Side-chain swaps in a nanobody against an archaeal DUF424 protein

A surface that mixes exposed hydrophobic side chains with charged and polar groups poses a double problem: a binder must cover the former without stranding the latter from water. Such a site, formed by strands, a helix and loops, was studied on a DUF424 family protein from a Candidatus Bathyarchaeota archaeon. Structures and outcomes alike were computed, and no measurement of affinity supports them.

Target sequence: MLNNVKTEDKEQAEICIKEWKIGVELIVAICDSELLGRKFSEGKLTIDIKDSFYGNTKASLKYGLERLKKATIANIVGEKIVGAAINEGLILRESVIFINGIPHAQVIR

Starting nanobody sequence: QVQLVESGGRLVQTGGSLRLSCAASGDPSQSEINGWFRQAPGKEREFVAAIPRDGSFTYYADSVAGRFTISRDNAKNTVALQMNSLKPEDTAIYYCAAPIGEEAPEDQSYWGQGTQVTVSS

This is the structural model for those sequences.
Amino acid sequence: MLNNVKTEDKEQAEICIKEWKIGVELIVAICDSELLGRKFSEGKLTIDIKDSFYGNTKASLKYGLERLKKATIANIVGEKIVGAAINEGLILRESVIFINGIPHAQVIR
Amino acid sequence: QVQLVESGGRLVQTGGSLRLSCAASGDPSQSEINGWFRQAPGKEREFVAAIPRDGSFTYYADSVAGRFTISRDNAKNTVALQMNSLKPEDTAIYYCAAPIGEEAPEDQSYWGQGTQVTVSS
């Protein structure tokens, strides 16, 4: 049973995600999994992709998008999650900030 | 049980600045995230700003971005909101908030009693 299930049915570890609730807000932080633990700088801009902020749970890109749709506040970083979010209409391209070529966006609904 | 006490609200003129403070005490200590919300007369409570415990990133409502700064001092268990370039539409009761915890048998957040901020023209 378990060993007959191939990659199509398994969650891919494409993103890392952490969530908080405060008041009526659902806050979701998502990063591409390969970015976790890295720090990027460009001029005075720095982003530190800390495990404590992004790395609570590993999941598929699809799962991340589903959670992003429900979030009232979100912080997302990486080409995979940011690109997918744009394609789904969840964020505007104009709201994306690049730091050393790494895209980052914040969403507040 | 967590107790939150806001302070610093007062009357200020348009264009002025004000710093709010929130003292947190009790258990759970070290909330994973803290926030500020506000409620103007006749309106629903709205999100203003939030900061995770490690301070790695801050969240702001669009209406206050670039004008307000949230910060925290984990050693003192305090959260602050620096408000610059205040406008009359910032007039509201400001509330400090913290999540209750991982289990959710009841309300998801602790709230303070609020502090009134009034911005005159």
């Amino acid at each position: 049973m378990l060993n007959n299930v191939k990659t199509e049915d398994k969650e891919q570890a494409e993103i890392c995600i952490k969530e908080w609730k405060i008041g009526v807000e659902l806050i979701v932080a998502i990063c591409d999994s390969e970015l976790l633990g890295r720090k990027f700088s460009e001029g005075k801009l720095t982003i530190d992709i800390k495990d404590s902020f992004y790395g609570n749970t590993k999941a598929s890109l699809k799962y991340g998008l589903e959670r992003l749709k429900k979030a009232t506040i979100a912080n997302i970083v990486g080409e995979k999650i940011v690109g997918a979010a744009i394609n789904e209409g969840l964020i505007l391209r104009e709201s994306v900030i690049f730091i050393n070529g790494i895209p980052h966006a914040q969403v507040i609904r | 049980q967590v107790q939150l006490v806001e302070s610093g609200g007062r009357l200020v003129q348009t264009g002025g600045s004000l710093r709010l403070s929130c003292a947190a005490s009790g258990d759970p200590s070290q909330s994973e995230i803290n926030g500020w919300f506000r409620q103007a007369p006749g309106k629903e409570r709205e999100f203003v700003a939030a900061i995770p415990r490690d301070g790695s990133f801050t969240y702001y409502a669009d209406s206050v971005a670039g004008r307000f700064t949230i910060s925290r001092d984990n050693a003192k268990n305090t959260v602050a909101l620096q408000m610059n370039s205040l406008k009359p539409e910032d007039t509201a009761i400001y509330y400090c908030a913290a999540p209750i915890g991982e289990e959710a048998p009841e309300d998801q957040s602790y709230w303070g009693q609020g502090t009134q901020v009034t911005v005159s023209s």

Numbering ran sequentially along each chain, without an antibody scheme. Initially, the nanobody's CDR1 met target K18, W20, I22 and I27, its CDR2 lay against target F53 and N75, and CDR3 and the framework reached target I22 and G23. In each round, a script made swaps in the incumbent, the best nanobody so far.

Round 1, P52N+P99A+S109A, was predicted to stabilize the complex and became the incumbent. In CDR3, P99 had only grazed the target, whereas A99 packed against target W20 and I22. A109 exchanged serine's hydrogen bond to the target G23 backbone for packing on I22, and N52 in CDR2 kept proline's contact with target F53. Small nonpolar groups plausibly suited this patch, but the pose also shifted, pairing binder D54 with target K50 and separating binder E32 from target K18, so no single swap could be credited.

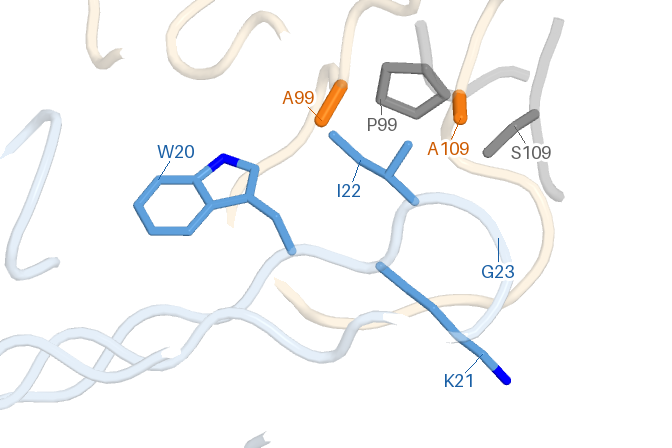
P99A and S109A near target W20, K21, I22 and G23, with old side chains gray, new ones orange and target residues blue. The close-ups each come from a single predicted structure, whose polar contacts are dashed; the text counts only contacts that most of the models share.

In round 2, I100E made the modelled interaction much stronger and was carried forward. The CDR3 isoleucine had lacked steady contact, and glutamate merely brushed target E19 and W20. However, binder E102 gained a backbone-to-backbone hydrogen bond with target E19, while binder E32 recovered its K18 salt bridge and hydrogen-bonded to W20. The benefit therefore seemed indirect, perhaps from a loop that settled better with a water-compatible residue here.

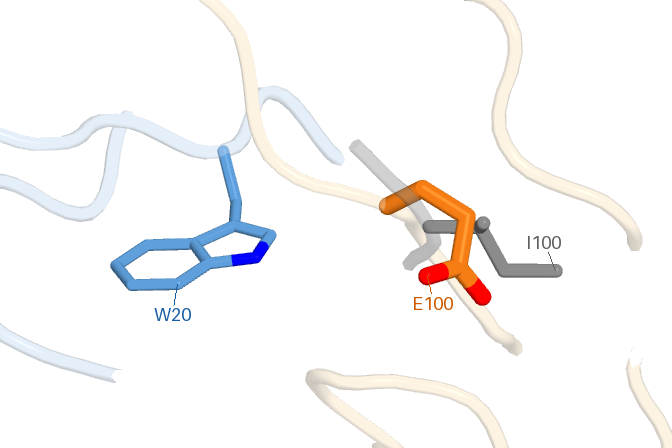
I100E beside target W20.

Round 3 tested I33V+Y59F+E106D, which underperformed badly in silico and was discarded. The shorter V33 in CDR1 lost target I27, and F59 in CDR2 kept extensive packing but lacked the hydroxyl to hydrogen-bond with target N75. Although D106 in CDR3 formed a salt bridge with target K21, neighboring binder P105 lost its packing on E19, W20 and K21. The new charge pair evidently did not compensate.

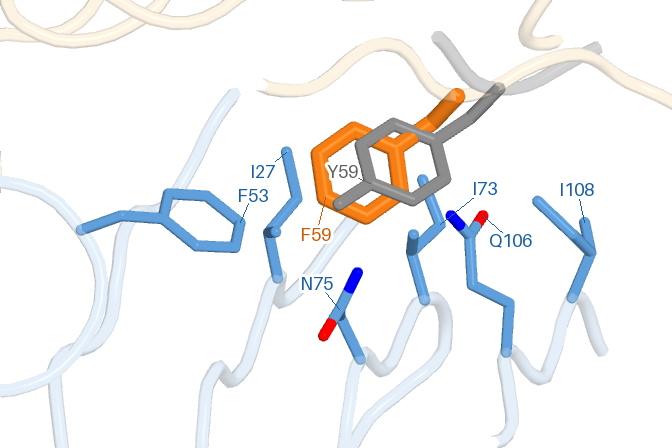
Y59F among target I27, F53, I73, N75, Q106 and I108.

G101P, in round 4, was expected to reduce affinity sharply and was not kept. Proline packed on target W20, which the CDR3 glycine had scarcely reached, but binder E32 lost its bonds to K18 and W20, and binder I33 left target I22. Proline restricts the backbone, and the loop as it then stood may have accommodated that poorly.

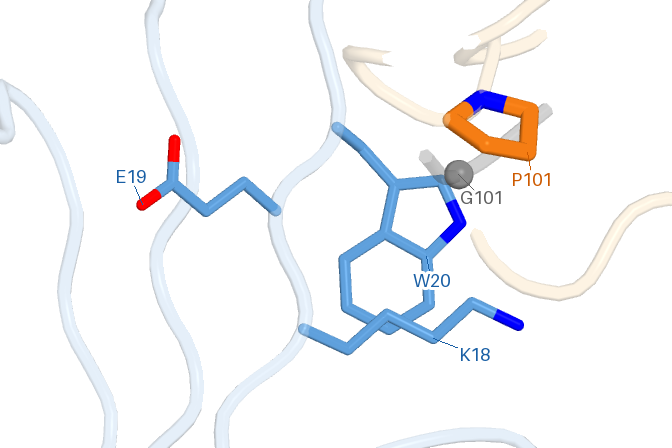
G101P beside target K18, E19 and W20.

With I33V+D54Y+G101I in round 5, the modelled interaction became far weaker, and the incumbent stayed. V33 exchanged target I22 for F53, and I101 hardly touched the target despite its bulk. In CDR2, Y54 packed against target K50 but could not replace aspartate's salt bridge. Binder E32 again lost its polar contacts, leaving several possible causes.

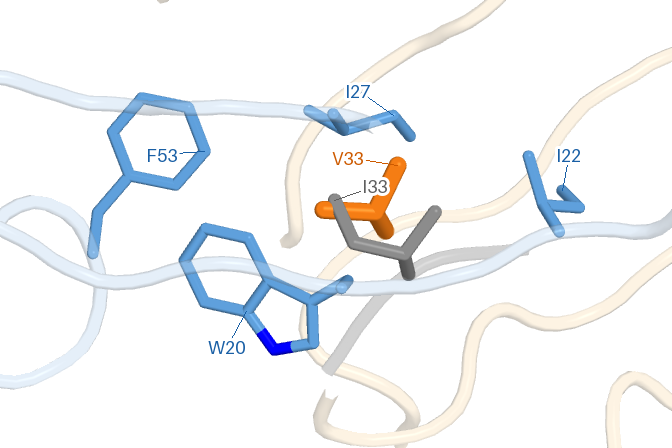
I33V among target W20, I22, I27 and F53.

Round 6 combined G101P+E102T+P105G in CDR3, was predicted to be advantageous, and supplied the new incumbent. P101 packed on target K18 and W20. T102 kept the backbone bond to target E19 and added packing on E19 and W20, while G105 gave up proline's broad contact. Binder E32 moved from K18 toward target S52 and F53. Since G101P alone had been damaging in the model, its partners mattered: glycine may have given the loop slack, and threonine removed a negative charge near E19.

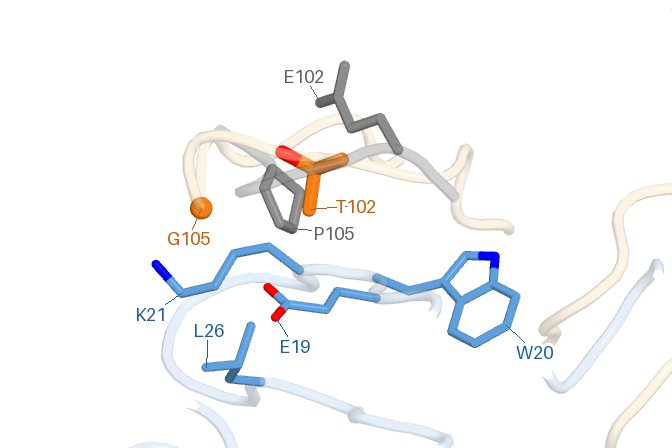
P105G and E102T near target E19, W20, K21 and L26.

In round 7, F57I+P101I+D107N was predicted to destabilize the complex and was set aside. F57 in CDR2 had touched target I47, F53, Y54, N75 and H104, but isoleucine reached only F53. I101 retained proline's partners, while N107 in CDR3 moved its backbone-directed hydrogen bond from target G23 to K21. The missing ring was the most conspicuous loss, though not isolated here.

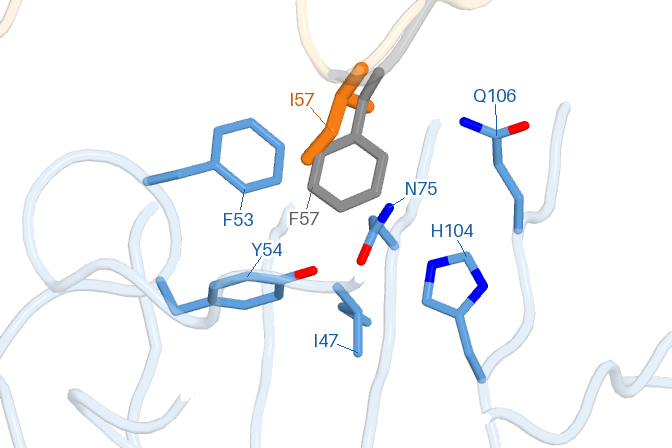
F57I among target I47, F53, Y54, N75, H104 and Q106.

Round 8, A99P+T102A+G105R, was predicted to be severely damaging and was dropped. P99 kept alanine's partners, A102 held the backbone bond to target E19 but lost W20, and R105 found no steady contact. Hydrogen bonds from binder Y59 to target Q106 and from binder D107 to target G23 also disappeared, suggesting a disturbance beyond the swapped positions.

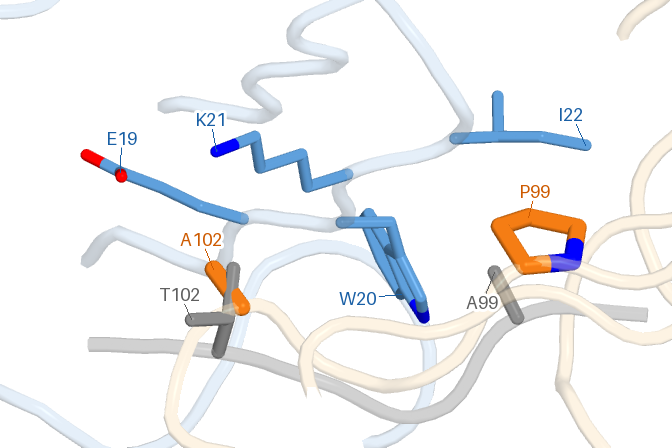
A99P and T102A near target E19, W20, K21 and I22.

P101S underperformed in silico in round 9, so proline stayed. Serine still packed on target K18 and W20, but binder E32 returned to its K18 salt bridge and left target S52 and F53. In this version of the loop, proline's value may have lain in backbone shape more than in which residues it touched.

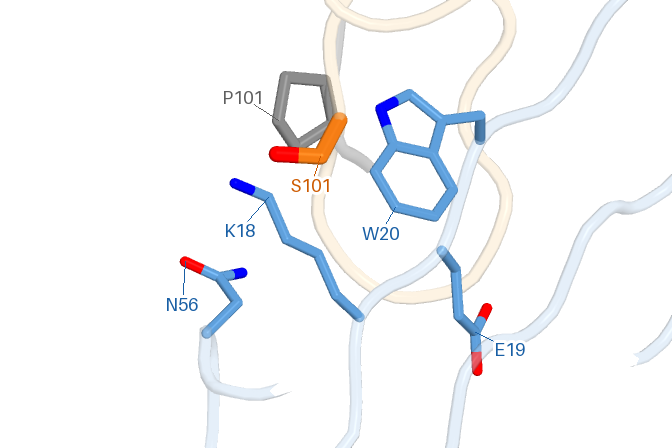
P101S near target K18, E19, W20 and N56.

Round 10 made F57I alone, which was expected to reduce affinity and was not adopted. Contact again shrank to target F53, and binder Y59 lost its hydrogen bond to target Q106. A new backbone bond from binder T58 to Q106 did not make up the difference. Hydrophobicity alone appeared insufficient where a broad, flat ring had spanned the pocket.

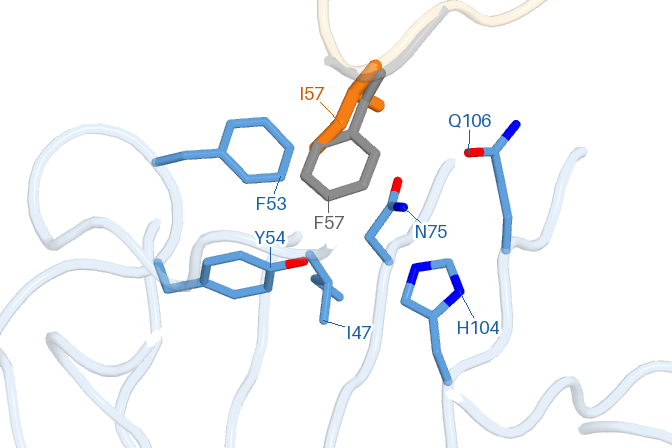
F57I against target I47, F53, Y54, N75, H104 and Q106.

The modelled interaction weakened greatly in round 11 with E32H+P101K+G105D, leaving the incumbent in place. H32 lost glutamate's contacts with target S52 and F53 and only skimmed W20. K101 traded packing for a hydrogen bond to the target E19 backbone, binder T102 lost its own bond there, and D105 found no partner. Both CDR1 and CDR3 thus seemed to loosen around W20.

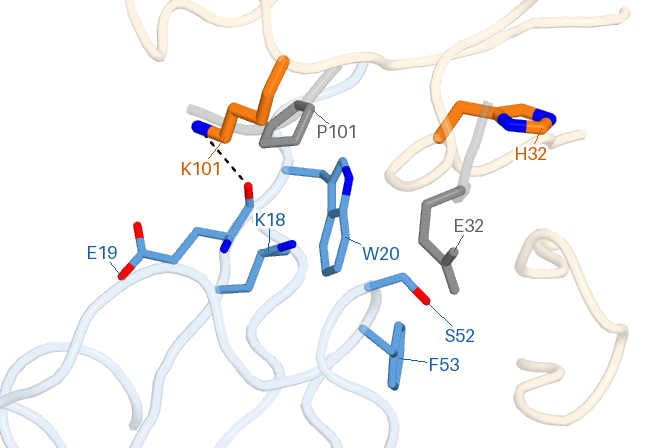
E32H and P101K near target K18, E19, W20, S52 and F53.

Round 12 introduced Y59F+P101I+D107P, which was predicted to destabilize the complex and was not retained. F59 lost the hydrogen bonds to target N75 and Q106, along with packing on I108. P107 could not reproduce aspartate's bond to target G23. I101 still met K18 and W20, but binder T102 came away from E19. Stripping polar groups probably left their target partners less well satisfied.

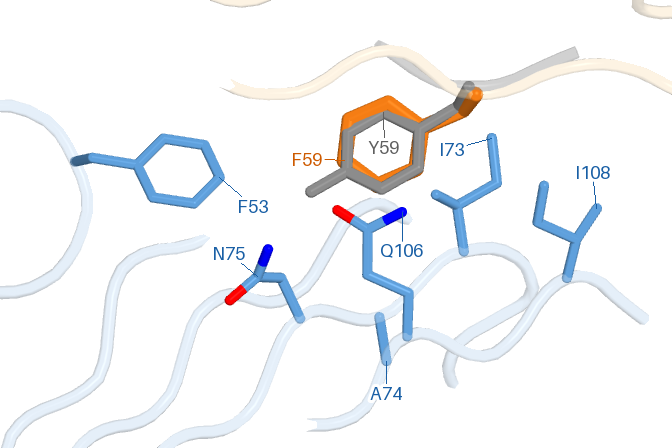
Y59F among target F53, I73, N75, Q106 and I108.

D54I+F57Y+Y59K, in round 13, underperformed heavily in silico and was abandoned. The variant could not be placed reliably, so its contacts were unknown. Chemically, these CDR2 swaps removed the charge paired with target K50, added a hydroxyl to the ring beside F53, and replaced the aromatic cover of I73 and I108 with lysine. Any of these could have contributed.

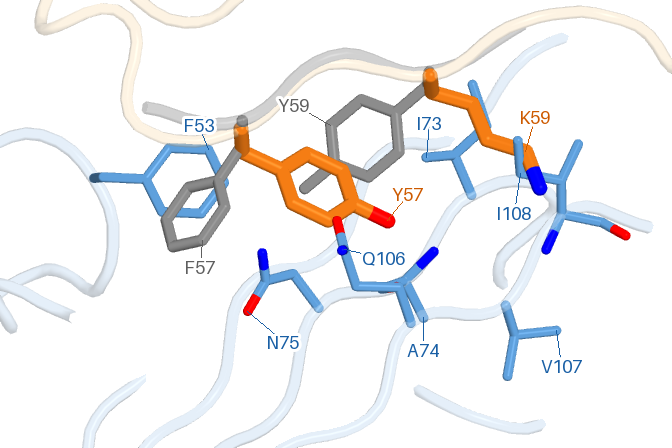
F57Y and Y59K, laid onto the earlier design's pose, near target F53, I73, N75, Q106 and I108.

In round 14, E32D+E100R+G105S was expected to reduce affinity substantially, and the incumbent stood. The shorter D32 bonded to target K18 and W20 but no longer reached S52 or F53. R100 and S105 made little or no contact. Reversing the charge at binder position 100 may have unsettled the loop, although the contacts did little to explain so large a decline.

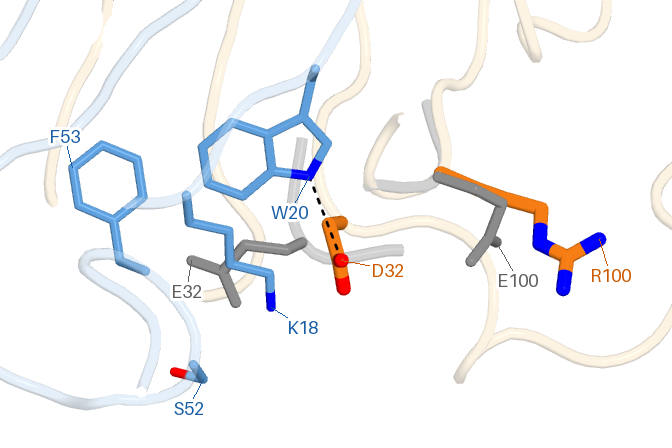
E32D and E100R near target K18, W20, S52 and F53.

Round 15, F57L+T58S+A109T, gave a weaker modelled interaction and was passed over. L57 retained only target F53 and N75. The backbone of S58 bonded to target Q106, and T109 bonded to the target K21 and G23 backbone, but binder Y59 and D107 lost their bonds to Q106 and G23. The new hydrogen bonds thus appeared largely to replace existing ones while ring packing was lost.

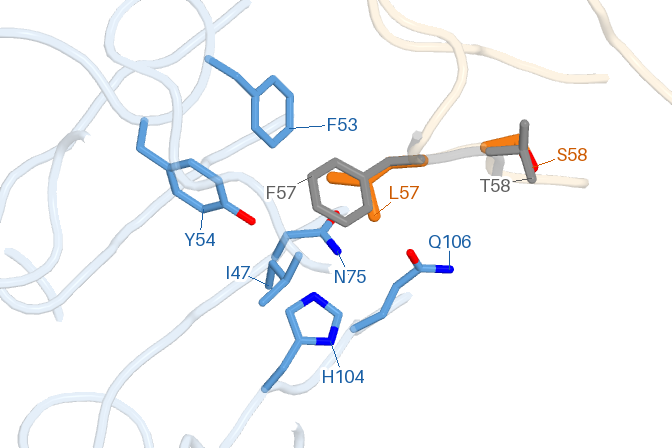
F57L and T58S near target I47, F53, Y54, N75, H104 and Q106.

A99L was predicted to be damaging in round 16, and alanine was kept. Leucine touched the same target residues, W20 and I22, while binder D107 left K21 and binder Y59 lost its hydrogen bonds to N75 and Q106. The extra bulk may have nudged the nanobody out of position.

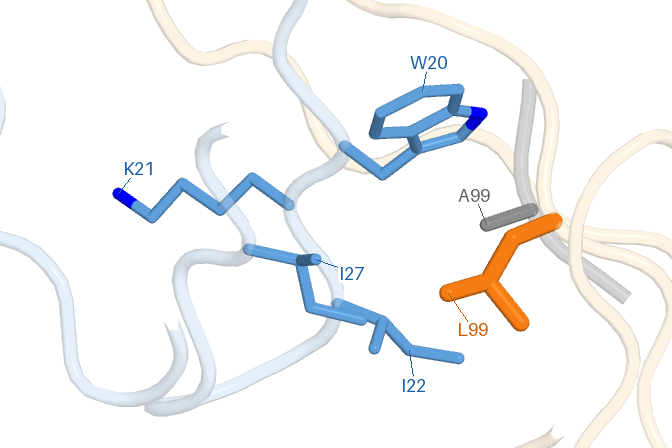
A99L among target W20, K21, I22 and I27.

Round 17 brought E32L+F57N+A109Y, which was predicted to destabilize the complex severely and was discarded. No trustworthy binding arrangement emerged. The swaps removed the carboxylate that had bonded to target S52, replaced the pocket-spanning ring with a small amide, and put a large ring where alanine had met target I22. Their separate effects could not be resolved.

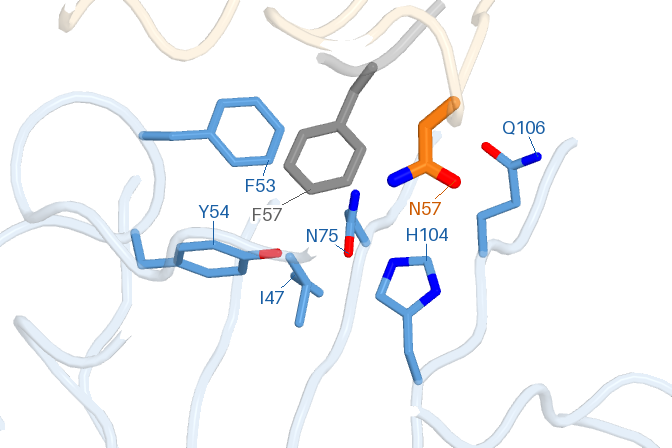
F57N with target I47, F53, Y54, N75, H104 and Q106.

With E32D+F57L+T58R, round 18 fell far below the incumbent in silico and was not carried forward. D32 again paired with target K18 at the expense of S52 and F53, L57 touched only F53, and R58, like threonine, made no steady contact. Reduced coverage of the target helix by both CDR1 and CDR2 was a plausible cause.

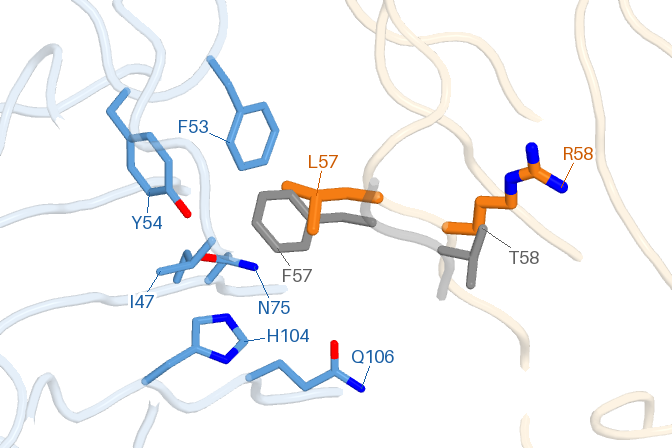
F57L and T58R near target I47, F53, Y54, N75, H104 and Q106.

In round 19, F57T+G105K+A109I was expected to reduce affinity greatly and was rejected. T57 kept only target F53, K105 found no partner, and I109 shifted from target I22 to G23. Binder Y59 and D107 also lost their hydrogen bonds, suggesting that both the CDR2 and CDR3 sides of the interface had been disturbed.

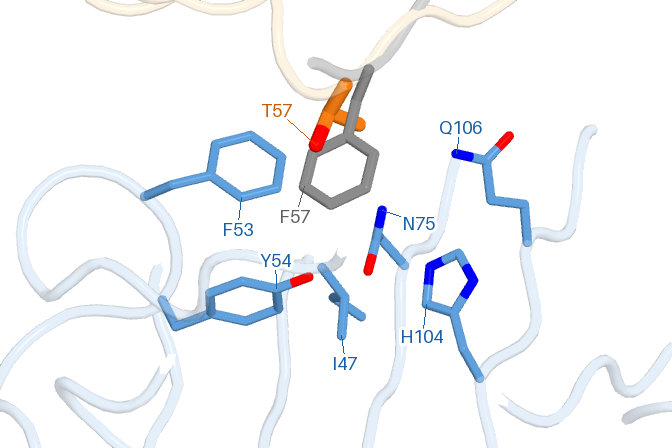
F57T among target I47, F53, Y54, N75, H104 and Q106.

The best design overall was therefore that of round 6, carrying P52N+P99A+I100E+G101P+E102T+P105G+S109A. It had a confidently modelled interface and far outperformed the starting nanobody in silico.

Final nanobody sequence: QVQLVESGGRLVQTGGSLRLSCAASGDPSQSEINGWFRQAPGKEREFVAAINRDGSFTYYADSVAGRFTISRDNAKNTVALQMNSLKPEDTAIYYCAAAEPTEAGEDQAYWGQGTQVTVSS

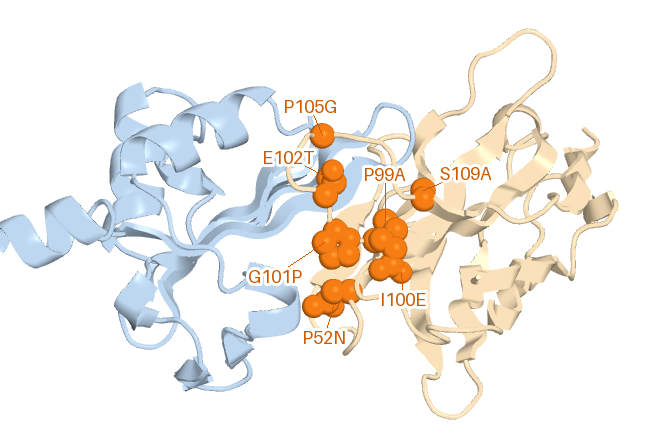
The whole final complex, with the target pale blue, the nanobody pale orange and side chains differing from the start as orange spheres.

The predictions favored a binder that covered two regions. Around target F53, N75 and Q106, they favored phenylalanine at binder position 57 and tyrosine at 59, which combined packing with hydrogen bonding. Binder E32 reached target S52 and F53, and binder D54 complemented target K50. Along the target strand from K18 to I22, they favored small alanines at binder positions 99 and 109, hydrophobic support from I33 and framework F37 and W111, and hydrogen bonds from T102 and D107 to the target backbone. Glutamate was preferred to isoleucine at binder position 100, while P101 was favored only in the company of T102 and G105.

The predictions argued against replacing the ring at binder position 57 with an aliphatic chain, enlarging A99 to leucine, or changing P101 to serine in the final loop. Removing the Y59 hydroxyl, altering E32 and placing charges at binder position 105 also accompanied poorer outcomes, though only in combination with other swaps. An added salt bridge or hydrogen bond was no assurance of stronger predicted binding when existing contacts were lost alongside it.